# Nanobody mutations at the surface of a single-stranded DNA-binding protein

The target is a single-stranded DNA-binding protein from a Saprospiraceae bacterium. The site addressed by the binder, a 124-residue nanobody, consists mainly of β-strands with a few adjoining loop residues.

Target sequence: MVSFKNKVQLIGYIGQEVQLRKLNNGTSVATISLATNNSYKKANGEVVKTTDWHTLIAWGRTAELFHELTGKGKQVAICGQLRYNTYNDKNGKPQRTTQIFVQEFLVLSPADKHSSK

Starting binder sequence: DVQLVESGGGLVQPGGSLRLSCAYSGSGFFLYSMDWYRQAPGKERELVAGIAVYGGGSADSTNYADSVKGRFTISRDSAKNTVYLQMNSLKPEDTAVYYCNAYVVIRAVLGEYWGQGTQVTVSS

Structure prediction before any mutation:
Amino acid sequence: MVSFKNKVQLIGYIGQEVQLRKLNNGTSVATISLATNNSYKKANGEVVKTTDWHTLIAWGRTAELFHELTGKGKQVAICGQLRYNTYNDKNGKPQRTTQIFVQEFLVLSPADKHSSK
Amino acid sequence: DVQLVESGGGLVQPGGSLRLSCAYSGSGFFLYSMDWYRQAPGKERELVAGIAVYGGGSADSTNYADSVKGRFTISRDSAKNTVYLQMNSLKPEDTAVYYCNAYVVIRAVLGEYWGQGTQVTVSS
Repeated sequence: MVSFKNKVQLIGYIGQEVQLRKLNNGTSVATISLATNNSYKKANGEVVKTTDWHTLIAWGRTAELFHELTGKGKQVAICGQLRYNTYNDKNGKPQRTTQIFVQEFLVLSPADKHSSK
Repeated sequence: DVQLVESGGGLVQPGGSLRLSCAYSGSGFFLYSMDWYRQAPGKERELVAGIAVYGGGSADSTNYADSVKGRFTISRDSAKNTVYLQMNSLKPEDTAVYYCNAYVVIRAVLGEYWGQGTQVTVSS
């Protein structure tokens, strides 16, 4: 159960075009912006709707498939791992950014009508 | 924004060694690859060596141009945010301006960045 120590599952919508790049070692990398929508009710009855944005990173064949099979507005389910990078901003304050390294994904949206044969 | 600063260039005799450094800095980014390119006067910029930081596994992946294999070694020190190019057994044909090039992601946007270059001169 090694994956249980750091496991993320999300279902959401791709917010921007999936970017794919082949690096000089031949390995592909894809960057994906995923939106998850939430709502909750305050004590006074007001409904608050929020969107959380997640940065997804995929490597190799997973990256190629993600770029090939998905795009802006598509709904996907992903499984992956949290990764963090810490840095100091221009004012010297510590900051942290988070990415999700995609291990597996499923496309939940219908296929596009126009596709290559 | 991202900044790349090369250092370690200079004049060296044939058969000598130099170690180039590319220090990367900025806010809110993940480094995906760092490559060294070189450009001699009147020639096109060419890939020398590269390192892929997140190449689908836990270990970095390296690659080299045929002309430098066995003589040059690329490495990364993530604690210092620096990529190194160890250049051994230098030849006059290695004379060039050396540039570091990085692919990074900032808020899900993939970007390419270049350093200013550092001169390497191999001559008697």

Numbering runs sequentially along each chain and follows no antibody scheme. All structures, and all gains, losses and neutral effects, are computed estimates rather than measurements. Each mutant is made from and compared with the reference, the best design up to that point.

## CDR contacts along the target's strands

For the F30Y/Y103D mutant, the predicted strength of binding grows greatly. In CDR1, Phe30 lies against target Tyr84, Asn85 and Gln99, whereas Tyr30 keeps Gln99 and reaches the hydrophobic Ile57 and Phe101. In CDR3, Tyr103 hydrogen-bonds to target Arg21, and the negatively charged Asp103 makes this a salt bridge. Nearby contacts also rearrange: binder Tyr24 meets target Tyr87, binder Ser27 meets target Gln95, and binder Gly26 forms a backbone-to-backbone hydrogen bond with target Asn88. Neither mutation can be credited alone, and both are carried forward.

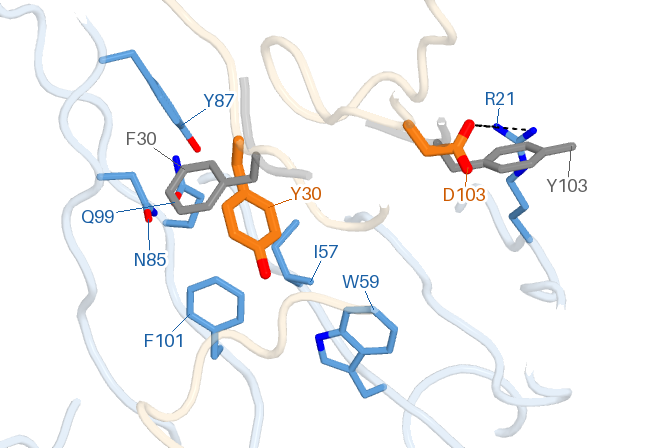
F30Y and Y103D near target Arg21, Ile57, Gln99 and Phe101, with old side chains gray, new ones orange and target residues blue. Here and below, any dashes link polar atoms that lie close in one sampled model; the text goes by what most predictions agree on, which may be fewer bonds.

After G56H, the binder is predicted to hold the target more tightly than the reference does. Gly56 in CDR2 only grazes target Gln81. His56 rests against target Trp59 and Phe101, and its backbone hydrogen-bonds to target Arg83. The flat ring probably covers aromatic surface that glycine leaves unused. G56H joins the reference.

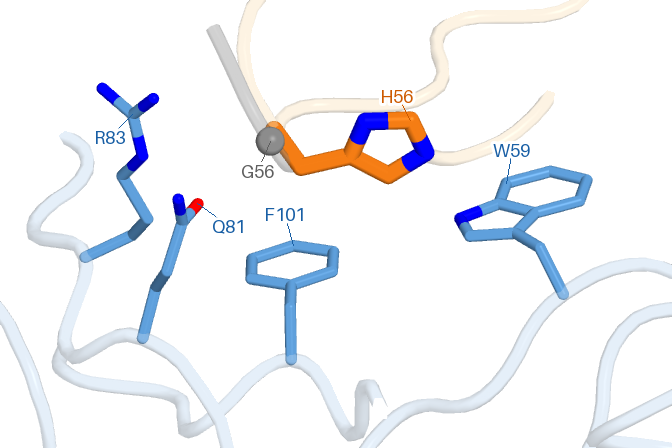
G56H with target Trp59, Gln81, Arg83 and Phe101.

Under Y30Q and V105A, modelled binding is far worse. Binder Gln30 keeps target Gln99 and hydrogen-bonds to Asn85, but gives up Ile57 and Phe101. In CDR3, Val105 sits against target Thr31 and Ile57, while the shorter alanine scarcely reaches Thr31. Both mutations withdraw nonpolar contact from Ile57, a plausible cause, though their shares are unknown.

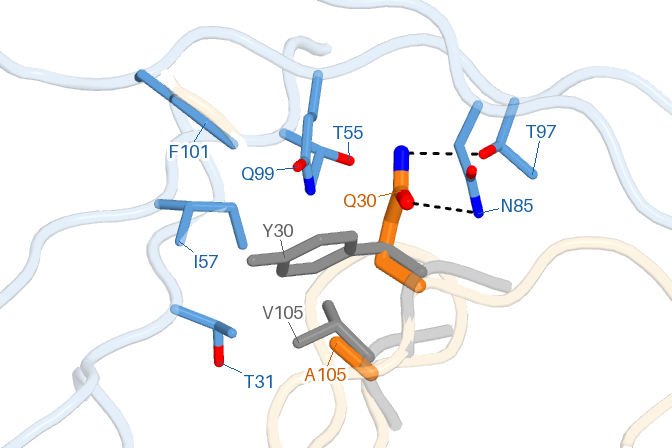
Y30Q and V105A with target Thr31, Ile57, Asn85, Gln99 and Phe101.

G55V is predicted to destabilize the complex severely. Gly55 in CDR2 lies just within reach of target Arg83 and Phe101, and the mutant cannot be placed reliably on the target. A branched side chain may crowd the loop or restrict its backbone, but no contacts are available to confirm this.

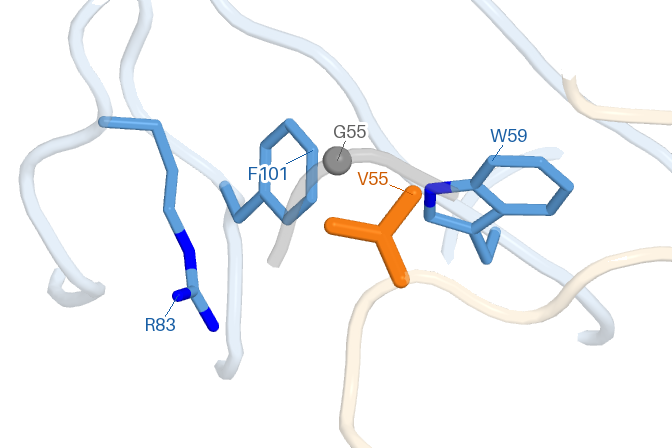
G55V with target Trp59, Arg83 and Phe101.

With D103T, computed binding goes down sharply. Binder Thr103 still hydrogen-bonds to target Arg21 and also touches Leu23, but a neutral side chain cannot keep the salt bridge. Lost charge pairing may contribute, as may the disappearance of the contacts made by binder Tyr24, Gly26 and Ser27.

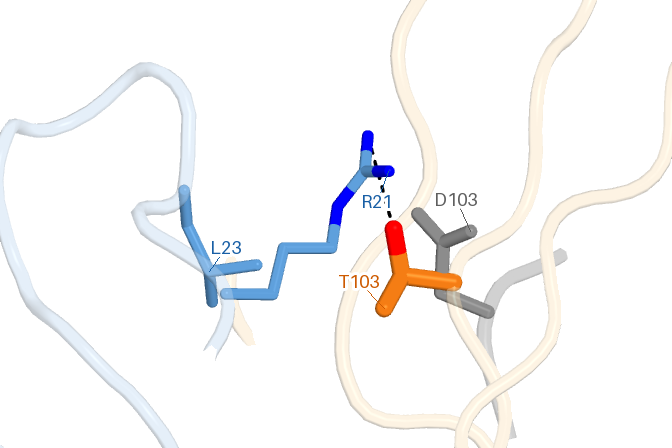
D103T with target Arg21 and Leu23.

For the Y30I/V105N mutant, the expected strength of binding shrinks greatly. Binder Ile30 retains only target Gln99, and binder Asn105 only target Thr31. Both positions again lose target Ile57. Isoleucine is hydrophobic yet fails to reproduce the tyrosine's contacts, which suggests that reach and shape matter, although the polar Asn105 could also account for the decline.

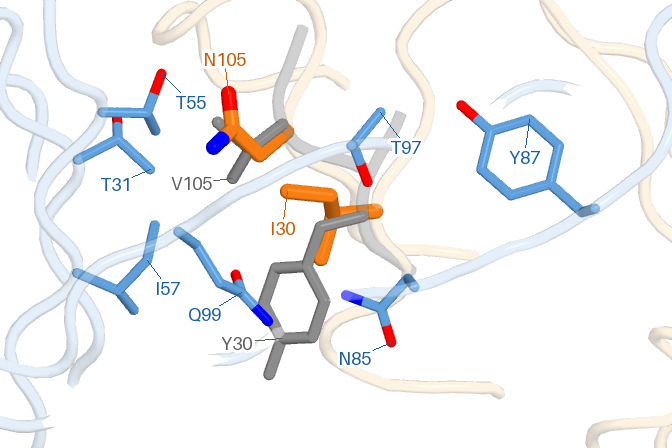
Y30I and V105N with target Thr31, Ile57 and Gln99.

After H56E, the modelled binder holds on far more loosely than the reference. Binder His56 engages target Trp59, Phe101 and Arg83, whereas Glu56 finds no lasting partner, even with that arginine nearby. A flexible carboxylate appears to be a poor substitute for a ring on this aromatic patch.

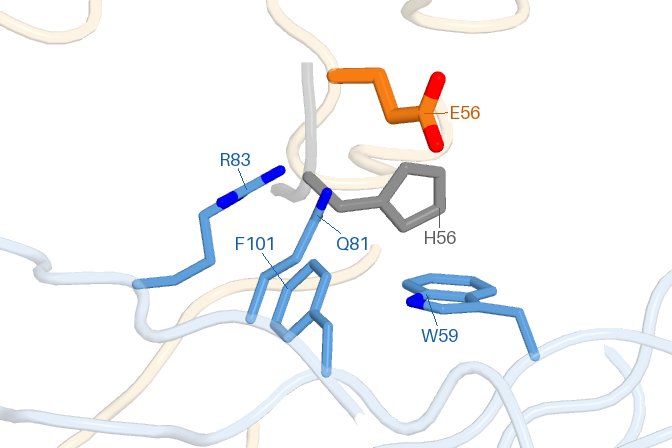
H56E with target Trp59, Arg83 and Phe101.

## The flanks around target Asn88 and Arg21

Under G26S, predicted binding is much worse. Gly26 in CDR1 pairs its backbone with that of target Asn88, and the serine mutant yields no dependable bound structure. The pairing may need a conformation or close approach that glycine allows best, but this remains an inference.

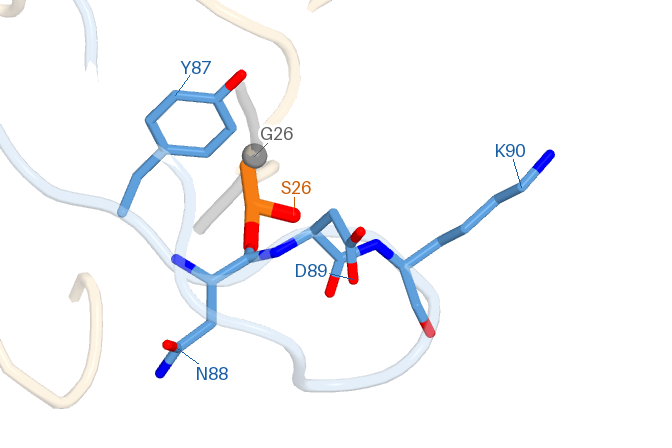
G26S with target Tyr87, Asn88, Asp89 and Lys90.

L110F is computed to stabilize the complex. Leu110 in CDR3 contacts target Gln19 and Thr31, with a backbone hydrogen bond to Gln19. Phe110 lacks that bond but spreads across target Gln19, Leu20, Arg21, Val29, Ala30 and Thr31. The salt bridge from binder Asp103 to target Arg21 is lost, so the ring's broad coverage of these strands apparently outweighs the polar contacts surrendered. L110F joins the reference.

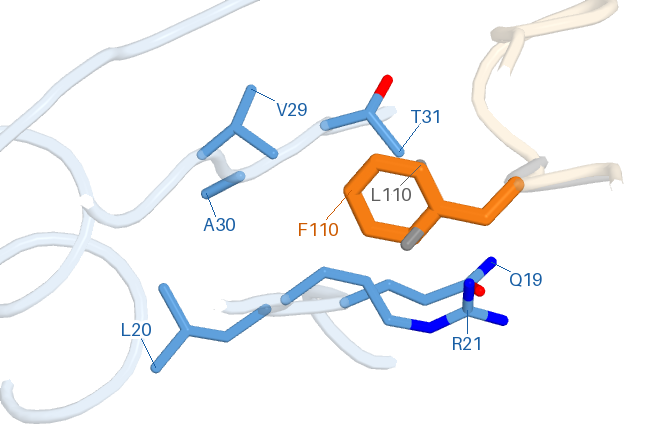
L110F with target Gln19, Leu20, Arg21, Val29, Ala30 and Thr31.

With G26V, predicted binding goes down. Binder Val26 leans on target Tyr87 in place of the backbone bond to Asn88, while binder Tyr24 and Phe29 both lose Tyr87. The added side chain seems to displace more useful contact than it supplies.

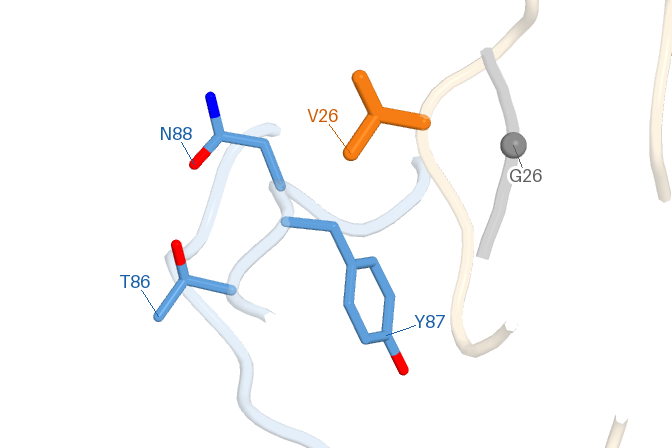
G26V with target Thr86, Tyr87 and Asn88, the old binder laid onto the new pose.

For the G26L/L31W mutant, the computed strength of binding shrinks greatly. Binder Leu26 touches target Tyr87 and Asn88 without the backbone pairing. Also in CDR1, Trp31 loses the backbone hydrogen bond that Leu31 makes to Tyr87 and gains no persistent contact. New contacts from binder Tyr54 to target Thr27 and the return of the binder's Asp103 salt bridge do not compensate. The result fits a preference for glycine at position 26, but does not isolate it.

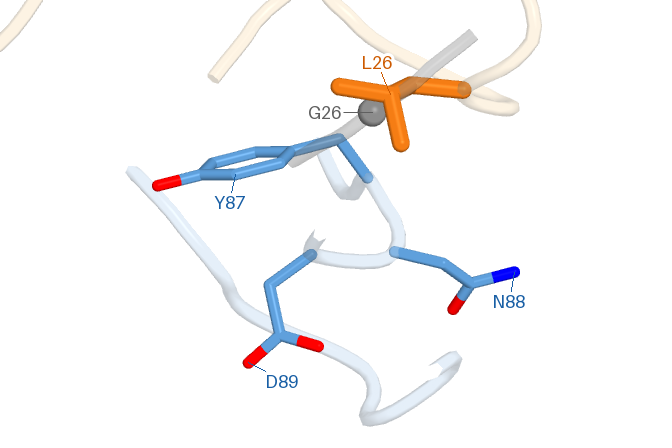
G26L with target Tyr87, Asn88 and Asp89, the old binder laid onto the new pose.

## Target Tyr87, Trp59 and the surface beneath CDR3

After L31F, the binder is expected to hold on more loosely than the reference. Binder Phe31 keeps the backbone bond to target Tyr87 and adds packing against it, while framework Tyr37 loses its hydrogen bond to target Asn24. These contacts do not clearly explain the decline.

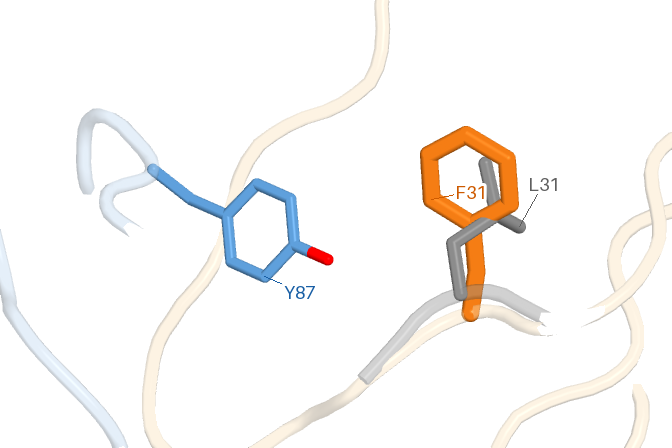
L31F with target Tyr87.

Under F29W and Y54L, modelled binding is far worse. Trp29 in CDR1 preserves the contact with target Tyr87 and the backbone bond to Thr97. Leu54 in CDR2 still touches target Trp59, but loses both the backbone bond to it and the tyrosine's hydrogen bond to target Asn25. Binder Tyr37 also releases target Asn24. The local losses point toward position 54, although a cost from the bulkier Trp29 cannot be excluded.

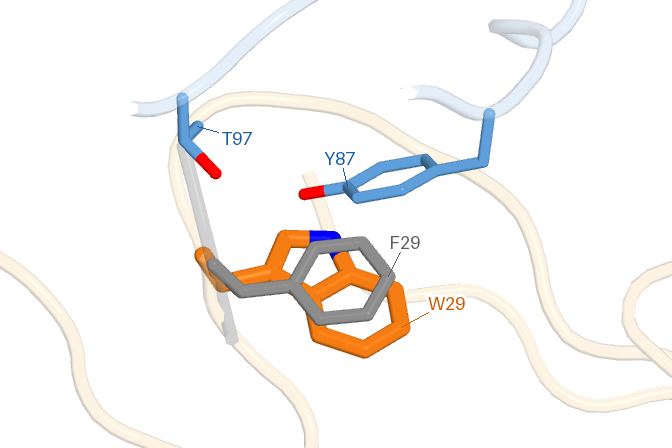
F29W with target Tyr87 and Thr97.

V109T is predicted to leave the stability of the complex essentially unchanged. Either residue at this CDR3 position merely brushes target Gln16, Gln19 and Thr31, so exchanging a methyl for a hydroxyl probably has little to disturb. The reference keeps valine.

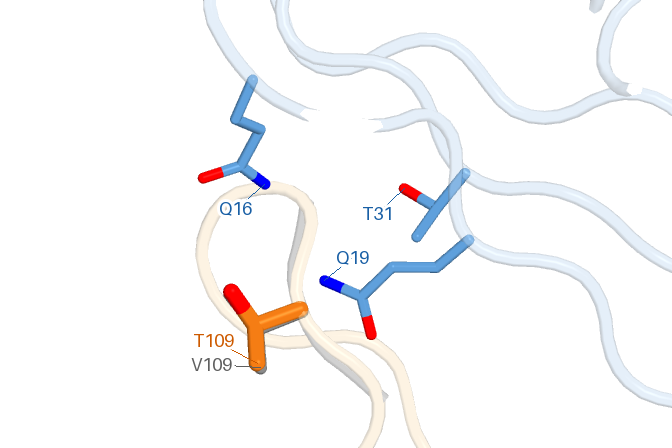
V109T with target Gln16, Gln19 and Thr31.

With Y54T, computed binding goes down. Binder Thr54 keeps both the packing and the backbone bond with target Trp59, but the hydrogen bond to target Asn25 disappears. Tyrosine's length probably lets it span the two residues, whereas threonine holds its hydroxyl too close to the backbone.

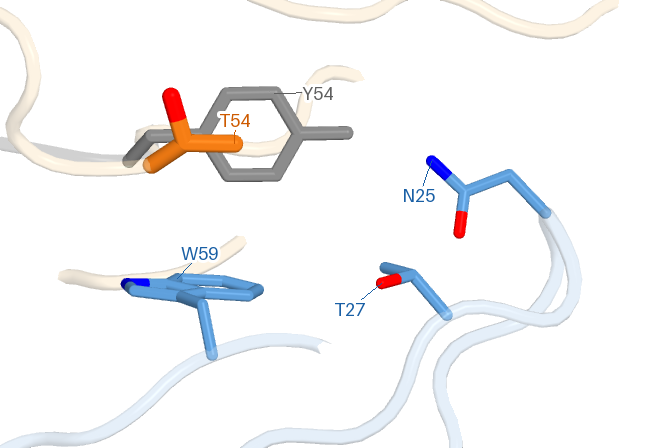
Y54T with target Asn25, Thr27 and Trp59.

For the S33Y/F110E mutant, the predicted strength of binding shrinks drastically, and no trustworthy bound arrangement emerges. In the reference, Ser33 in CDR1 abuts target Leu23, and binder Phe110 covers the strands around target Leu20 and Ala30. Crowding at the first position and a poorly accommodated charge at the second are both possible causes.

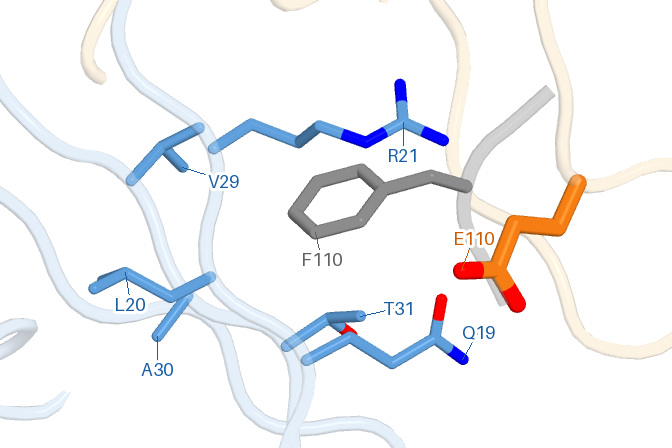
F110E with target Gln19 to Arg21 and Val29 to Thr31, the mutant laid onto the earlier design's pose.

After F29Y, the modelled binder holds on about as tightly as the reference. Binder Tyr29 stays against target Tyr87, although its backbone bond to target Thr97 and the bond from binder Tyr37 to target Asn24 are lost. Keeping the aromatic contact may be sufficient here. The reference retains phenylalanine.

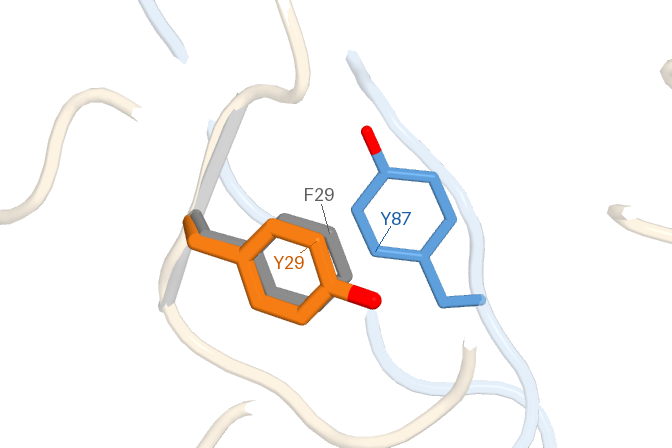
F29Y with target Tyr87.

Under R107Y, predicted binding is essentially unaffected. Arginine and tyrosine at this CDR3 position both make only glancing contact with target Gln16 and Thr55, so the charge appears dispensable. Binder Tyr37 again loses target Asn24 without evident cost. The mutation is not carried forward.

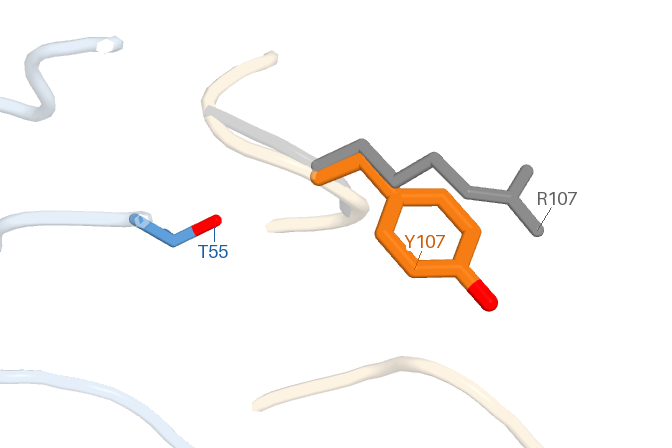
R107Y with target Thr55.

## The whole interface

The best design carries F30Y, G56H, Y103D and L110F. It is predicted to bind far better than the starting nanobody, and its interface is modelled with confidence.

Final binder sequence: DVQLVESGGGLVQPGGSLRLSCAYSGSGFYLYSMDWYRQAPGKERELVAGIAVYGHGSADSTNYADSVKGRFTISRDSAKNTVYLQMNSLKPEDTAVYYCNADVVIRAVFGEYWGQGTQVTVSS

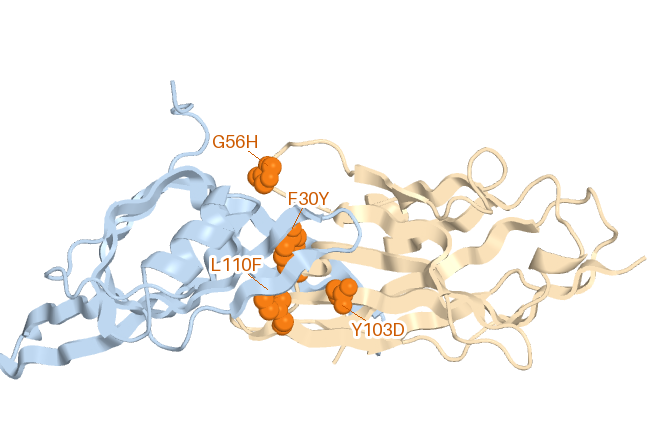
The final complex, with the target pale blue, the binder pale orange and the side chains that differ from the start as orange spheres.

The predictions favor aromatic rings spread over the target's strands. Binder Tyr30 and His56 cover the patch formed by target Ile57, Trp59 and Phe101, with the nonpolar binder Val105 alongside, although positions 30 and 105 are tested only in double mutants. Binder Tyr54 links target Trp59 to Asn25, and binder Phe110 covers the strands carrying target Gln19 and Thr31. Aspartate is favored over threonine at binder position 103, but that comparison precedes L110F, and the final model lacks the salt bridge.

The predictions also favor glycine at binder position 26, where the backbone pairs with target Asn88, and at position 55, along with leucine over larger rings at 31. Binder positions 107 and 109 tolerate the mutations tried, and 29 accepts tyrosine. The changes to avoid, by these estimates, are adding side chains at those two glycines and replacing the rings at 30, 54, 56 or 110 with aliphatic, small polar or acidic residues.